Student: The target is protein YicC from Gammaproteobacteria.

Target sequence: MIRSMTAYARREIKGEWGSATWEMRSVNQRYLETYFRLPEQFRSLEPVVRERIRTRLTRGKVECMLRF

Starting minibinder: HYKKFDFDKAKNENKKKFKEKFGEDIEPSGVFDEDNKIFIMLGKRPDSDDLLIMGFKYKKDGSLDFLGSGIFKNEEDFAKMFEEVLDDFIKLNQ

The predicted pose of the binder on its target:
């Protein structure tokens, strides 16, 4: 069930091997929280992505996913 | 209905193909996306930032169809794509 979602975005990389997609979604919240759902092999991206979010957003419960 | 995905079997059975394409000294790992029925094998070269990738479509009978392979210079290619999705997200949220 989607509660009062405030934003959703996604971007896809395509290749011969298939595709990968970044997805971001958020719901209203007074404080910024970020959650990640990444395959273990991409865990090193989490600090980079978290810092980028922290510099650009001030609030929201934000979930970031890398899907294939 | 799909047969239950056997991660270790999928990786072990396709390891040779991965090594033939990218090098015998590379030990691949795997990722399975249950929703999209995609199995991804990943590896790194010892002396470079290359991220090596092979993709497979998981079929109902439990078999994997090879889709193709690719090379990325590093994990930053995915981080660069994230910058684009973040830009879009901010436009929608602002």
């Amino acid at each position: 069930m989607i509660r009062s979602m405030t934003a959703y975005a996604r971007r896809e990389i395509k290749g011969e091997w298939g595709s990968a997609t970044w997805e971001m979604r958020s719901v209203n919240q007074r404080y910024l929280e970020t959650y990640f759902r990444l395959p273990e092999q991409f865990r090193s991206l989490e600090p980079v992505v978290r810092e980028r979010i922290r510099t650009r957003l001030t609030r929201g419960k934000v979930e970031c996913m890398l899907r294939f | 209905h799909y047969k239950k995905f056997d991660f270790d079997k999928a990786k072990n059975e396709n390891k040779k193909k991965f090594k033939e394409k990218f090098g015998e000294d590379i030990e691949p790992s795997g990722v399975f996306d249950e929703d999209n029925k995609i199995f991804i094998m990943l590896g790194k070269r010892p002396d470079s930032d290359d991220l090596l990738i092979m993709g497979f479509k998981y079929k109902k009978d439990g078999s994997l169809d090879f889709l193709g392979s690719g090379i990325f210079k590093n994990e930053e290619d995915f981080a660069k794509m994230f910058e684009e999705v973040l830009d879009d997200f901010i436009k929608l949220n602002q």

All structures and changes in binding discussed here are computed predictions, not measurements.

The first trial puts serine in place of Glu84 and glutamine in place of Leu86, in the binder's second helix. What happens?

Tutor: The modelled interaction gets weaker. Position 84 loses its salt bridge to target Arg11. Leu86 lies against target Met24, Arg52 and Arg56, whereas the polar glutamine only grazes Arg56. The starting sequence remains the working design.

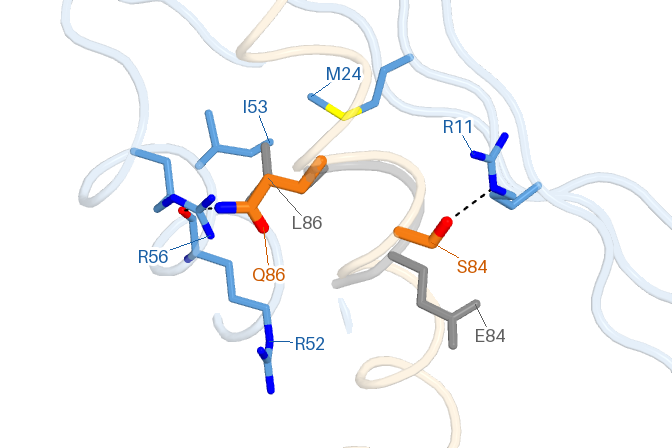
Glutamine in place of Leu86 and serine in place of Glu84 near target Arg11, Met24 and Arg56, with old side chains gray, new ones orange and target residues blue. These views use one predicted model apiece and draw its polar contacts as dashes; the text counts only contacts that most of the models share.

Student: What about proline in place of Gly55, in the third strand, with serine in place of helical Asp88?

Tutor: A large predicted loss, with no reliable bound arrangement. Gly55 only brushes target Trp17, while Asp88 pairs with target Arg11. Proline lacks a backbone amide hydrogen and may disrupt the strand.

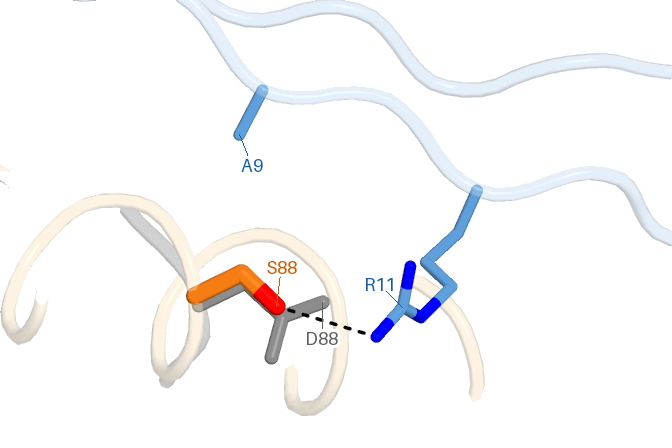
Serine in place of Asp88, beside target Ala9 and Arg11.

Student: And phenylalanine in place of Gly55, with valine in place of helical Phe89?

Tutor: The calculation strongly disfavors this and yields no trustworthy complex. Phe89 touches a broad target patch including Ala7, Tyr8, Met24 and Leu57. Valine may underfill it, or a ring at 55 may crowd its neighbors.

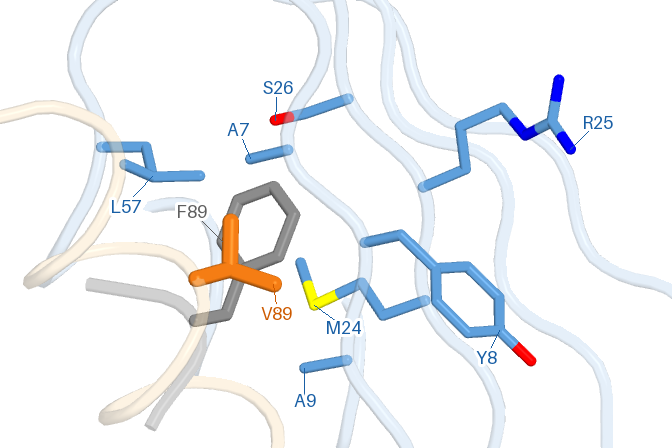
Valine in place of Phe89, among target Tyr8, Met24 and Leu57.

Student: In the fourth strand, how do alanine in place of Ser69 and tyrosine in place of Phe72 fare?

Tutor: They are predicted to strengthen binding, and both enter the working design. Tyrosine keeps the ring contact with target Trp17 and adds a hydrogen bond to it, a plausible source of the gain. Position 69 stays marginal. Elsewhere, binder Ile40 and Leu42 gain packing, while binder Asp33 loses its salt bridge to target Arg67.

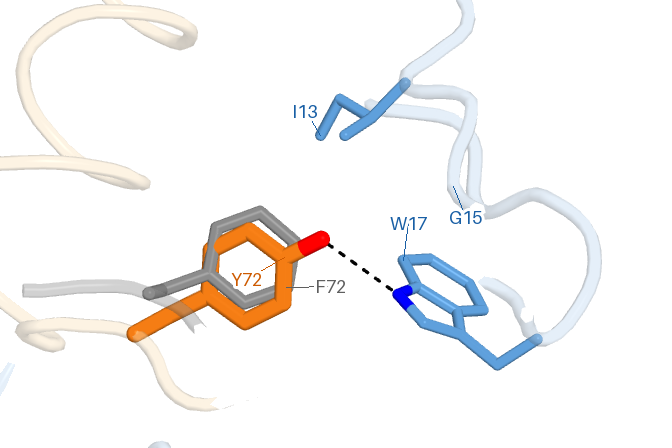
Tyrosine in place of Phe72, near target Ile13 and Trp17.

Student: Back on the helix, what of tyrosine in place of Met81 and lysine in place of Glu84?

Tutor: Predicted binding is about the same, so neither is kept. Tyrosine preserves methionine's contact with target Ile13. Lysine still touches target Arg11 but cannot form the salt bridge, suggesting that this bridge is dispensable.

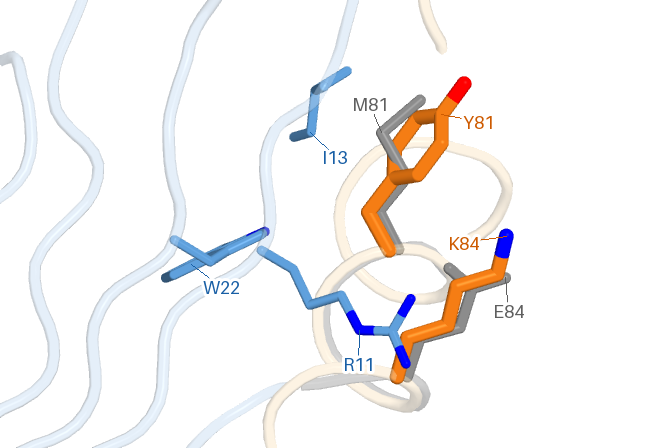
Tyrosine in place of Met81 and lysine in place of Glu84, near target Arg11, Ile13 and Trp22.

Student: Leucine in place of Val31, in the first strand, with tyrosine in place of helical Phe78?

Tutor: This variant is predicted to bind far more weakly and cannot be placed reliably. Val31 touches target Phe68, and Phe78 nestles among target Ile13, Phe42 and Leu66. A hydroxyl may suit that oily site poorly, though the leucine could also contribute.

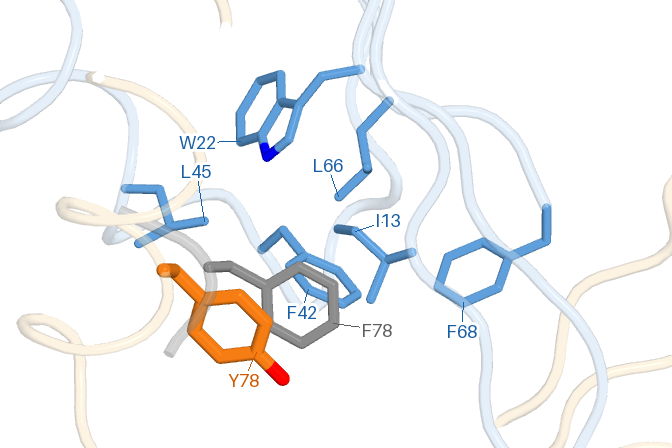
Tyrosine in place of Phe78, among target Ile13, Phe42 and Leu66.

Student: What follows from lysine in place of Val31 and alanine in place of the binder's third-strand Ile53?

Tutor: The modelled interaction gets much weaker, leaving the bound structure uncertain. Both original residues contact target Phe68, and the isoleucine also meets target Trp17. Adding charge and removing bulk probably spoils the cover over these rings.

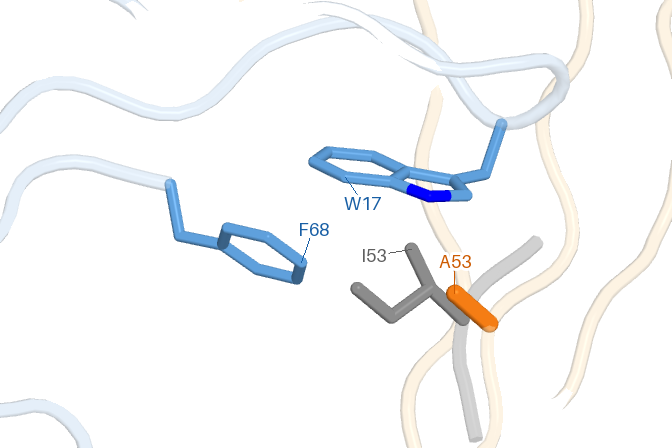
Alanine in place of binder Ile53, beside target Trp17 and Phe68.

Student: How about isoleucine in place of Asn74 and methionine in place of Asn93, at opposite ends of the helix?

Tutor: A predicted gain, and both are carried forward. Asn74 hardly engages the target, whereas isoleucine rests against target Phe42 and Leu45, a likely better match for those nonpolar groups. Methionine makes only light contact, loosening the packing on target Ala7. That points toward position 74, without isolating it.

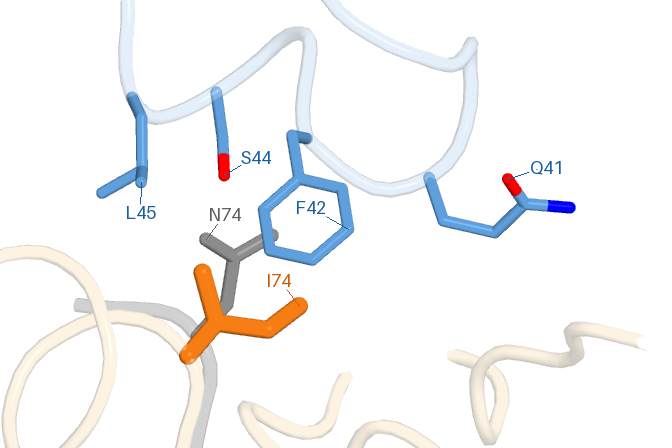
Isoleucine in place of Asn74, near target Phe42 and Leu45.

Student: Isoleucine in place of fourth-strand Leu67, with tyrosine in place of Glu84?

Tutor: The prediction hardly moves, and the working design stays. Either isomer at 67 contacts target Trp17, while tyrosine trades the salt bridge with target Arg11 for packing against it.

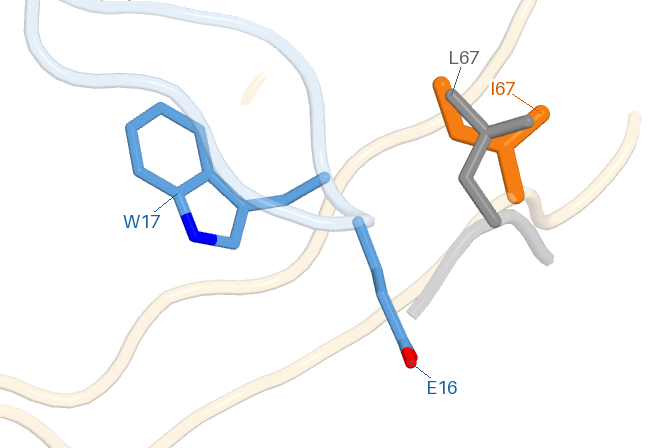
Isoleucine in place of Leu67, beside target Glu16 and Trp17.

Student: What does phenylalanine in place of first-strand Asp33 do, alongside tryptophan in place of helical Glu83?

Tutor: The pair is predicted to weaken binding greatly, and no dependable complex emerges. Asp33 only skims target Phe68, but Glu83 forms a salt bridge with target Arg52. Losing that pairing, or accommodating the bulky rings, may be responsible.

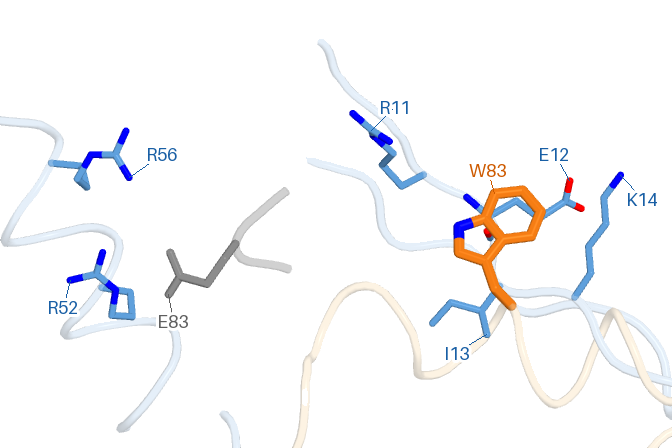
Tryptophan in place of Glu83, overlaid on the earlier design's pose, with target Arg52 and Arg56.

Student: And aspartate in place of Glu84, with arginine in place of Leu92 near the helix's end?

Tutor: Predicted binding is essentially unchanged, so neither is adopted. The shorter aspartate loses the bridge to target Arg11. Arginine, like the leucine, scarcely reaches target Tyr8 and Ala9.

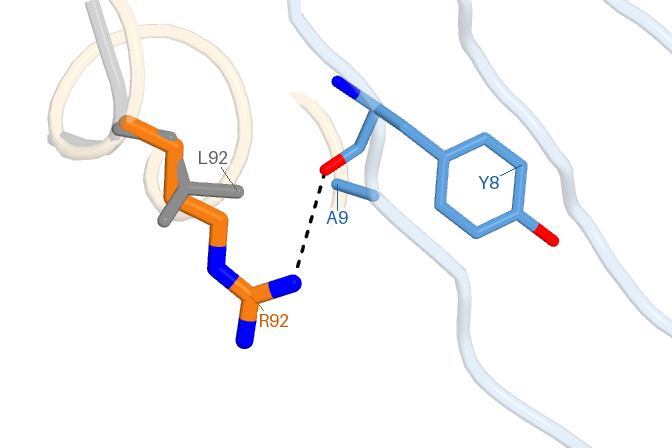
Arginine in place of Leu92, near target Tyr8 and Ala9.

Student: Glutamate in place of fourth-strand Gly68, with histidine in place of Phe78?

Tutor: The calculation heavily disfavors them and finds no convincing placement. Histidine is more polar than Phe78 and probably fits its hydrophobic site poorly. Gly68 lies near target Glu16, so glutamate might also bring repulsion.

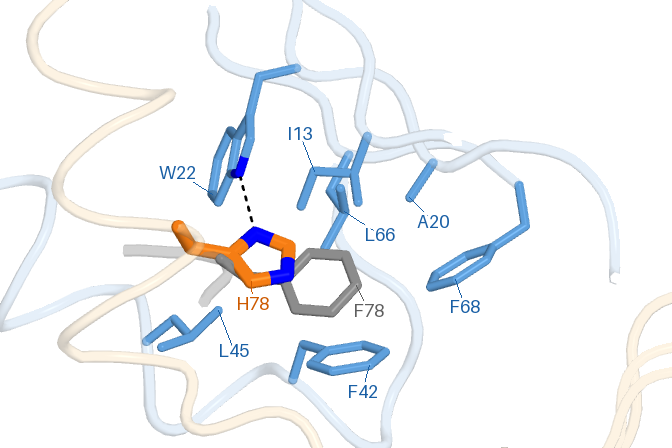
Histidine in place of Phe78, among target Ile13, Phe42, Leu66 and Phe68.

Student: What about valine in place of binder Ile53, with serine in place of Asp88?

Tutor: There is no appreciable predicted change, and neither is retained. Valine keeps target Trp17 but loses target Phe68, which binder Leu51 now contacts. Serine replaces the salt bridge to target Arg11 with a hydrogen bond. Its tolerance here suggests that proline drove the loss in the second trial.

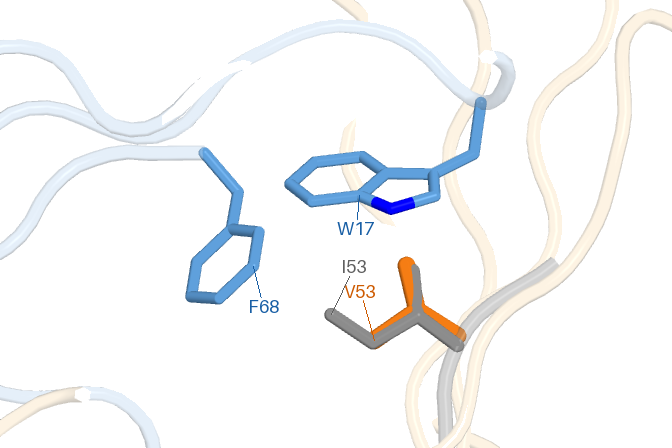
Valine in place of binder Ile53, beside target Trp17 and Phe68.

Student: Methionine in place of Phe78 and leucine in place of Phe89?

Tutor: The predicted loss is large, with no credible bound model. Both replacements are hydrophobic, so oiliness alone seems insufficient. At least one of these extensively packed sites probably needs the ring's size and shape.

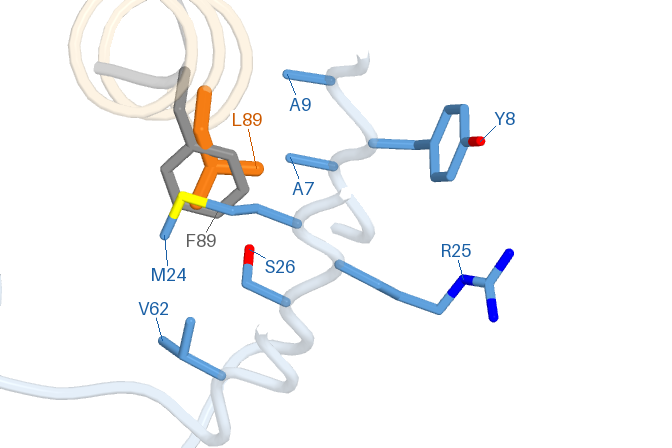
Leucine in place of Phe89, among target Ala7, Tyr8 and Met24.

Student: How do alanine in place of third-strand Leu51 and phenylalanine in place of Leu92 fare?

Tutor: The calculation favors them, and both join the working design. Phenylalanine settles against target Ala7, where leucine hardly reached that strand. Alanine gives up target Gln41 but retains target Phe42. The new ring contact may outweigh that loss, though the mutations are not separated.

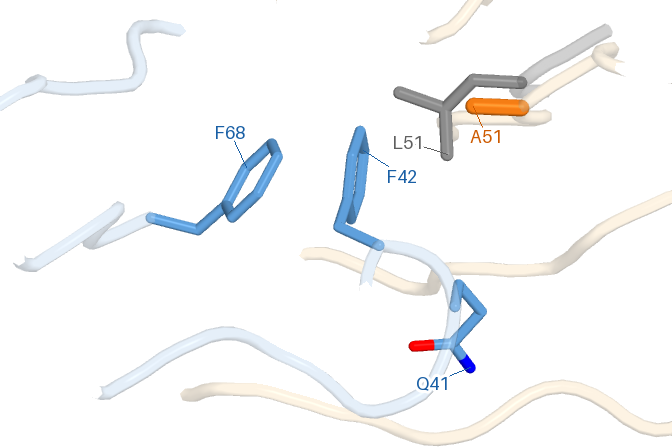
Alanine in place of Leu51, near target Gln41 and Phe42.

Student: Leucine in place of second-strand Lys44, with phenylalanine in place of binder Ile53?

Tutor: The modelled interaction gets far weaker. Leucine still touches target Gln41, and phenylalanine keeps target Trp17 and Phe68 while adding Phe42. However, binder Leu42 loses target Pro39 and its backbone hydrogen bond with target Gln41, and binder Leu67 loses target Trp17. The larger ring may push neighboring contacts apart.

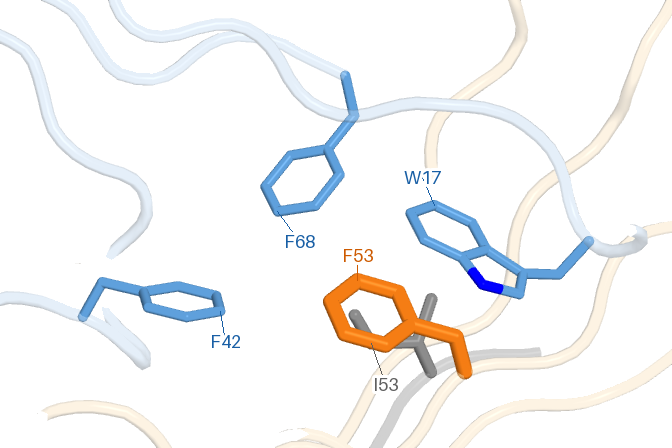
Phenylalanine in place of binder Ile53, among target Trp17, Phe42 and Phe68.

Student: And isoleucine in place of Glu83, with aspartate in place of Glu84?

Tutor: This is predicted to bind much more weakly. The salt bridges to target Arg52 and Arg11 disappear, the binder shifts, and its Leu42 loses contacts. Aspartate at 84 is tolerated in an earlier trial, so the mutation at 83 is the likelier cause.

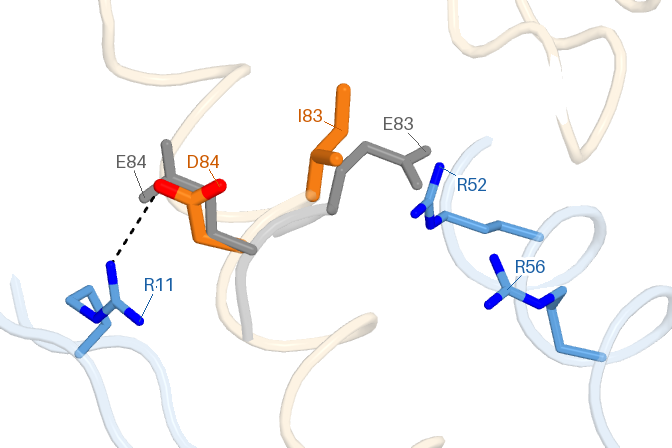
Isoleucine in place of Glu83 and aspartate in place of Glu84, near target Arg11, Arg52 and Arg56.

Student: Which design comes out best overall?

Tutor: The one carrying Ala51, Ala69, Tyr72, Ile74, Phe92 and Met93. It is predicted to bind far more tightly than the start, and its interface is modelled with confidence.

Its sequence: HYKKFDFDKAKNENKKKFKEKFGEDIEPSGVFDEDNKIFIMLGKRPDSDDALIMGFKYKKDGSLDFLGAGIYKIEEDFAKMFEEVLDDFIKFMQ

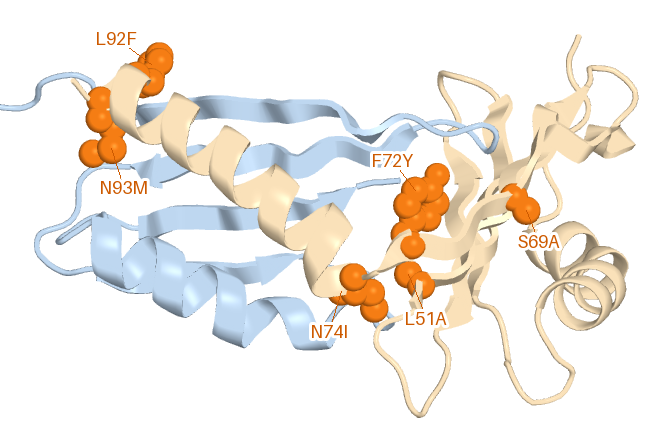
The final complex, with the target pale blue, the binder pale orange and side chains that differ from the start as orange spheres.

Student: What does this target want from a binder?

Tutor: The predictions favor a helix with a hydrophobic face built on Phe78, Phe82, Val85, Leu86 and Phe89, extended by nonpolar side chains at 74 and 92. Acidic residues flank it to meet the target's arginines. Glu83 appears important, whereas 84 and 88 tolerate change. On the binder's sheet, the predictions favor medium-sized aliphatic residues at 31, 53 and 67 against target Trp17 and Phe68, plus a hydrogen-bonding ring at 72.

They argue against replacing Phe78 or Phe89, putting polar groups on the hydrophobic face, placing a ring at 53, or putting proline or bulk at 55. Because the mutations come in pairs, each single-position lesson remains an inference.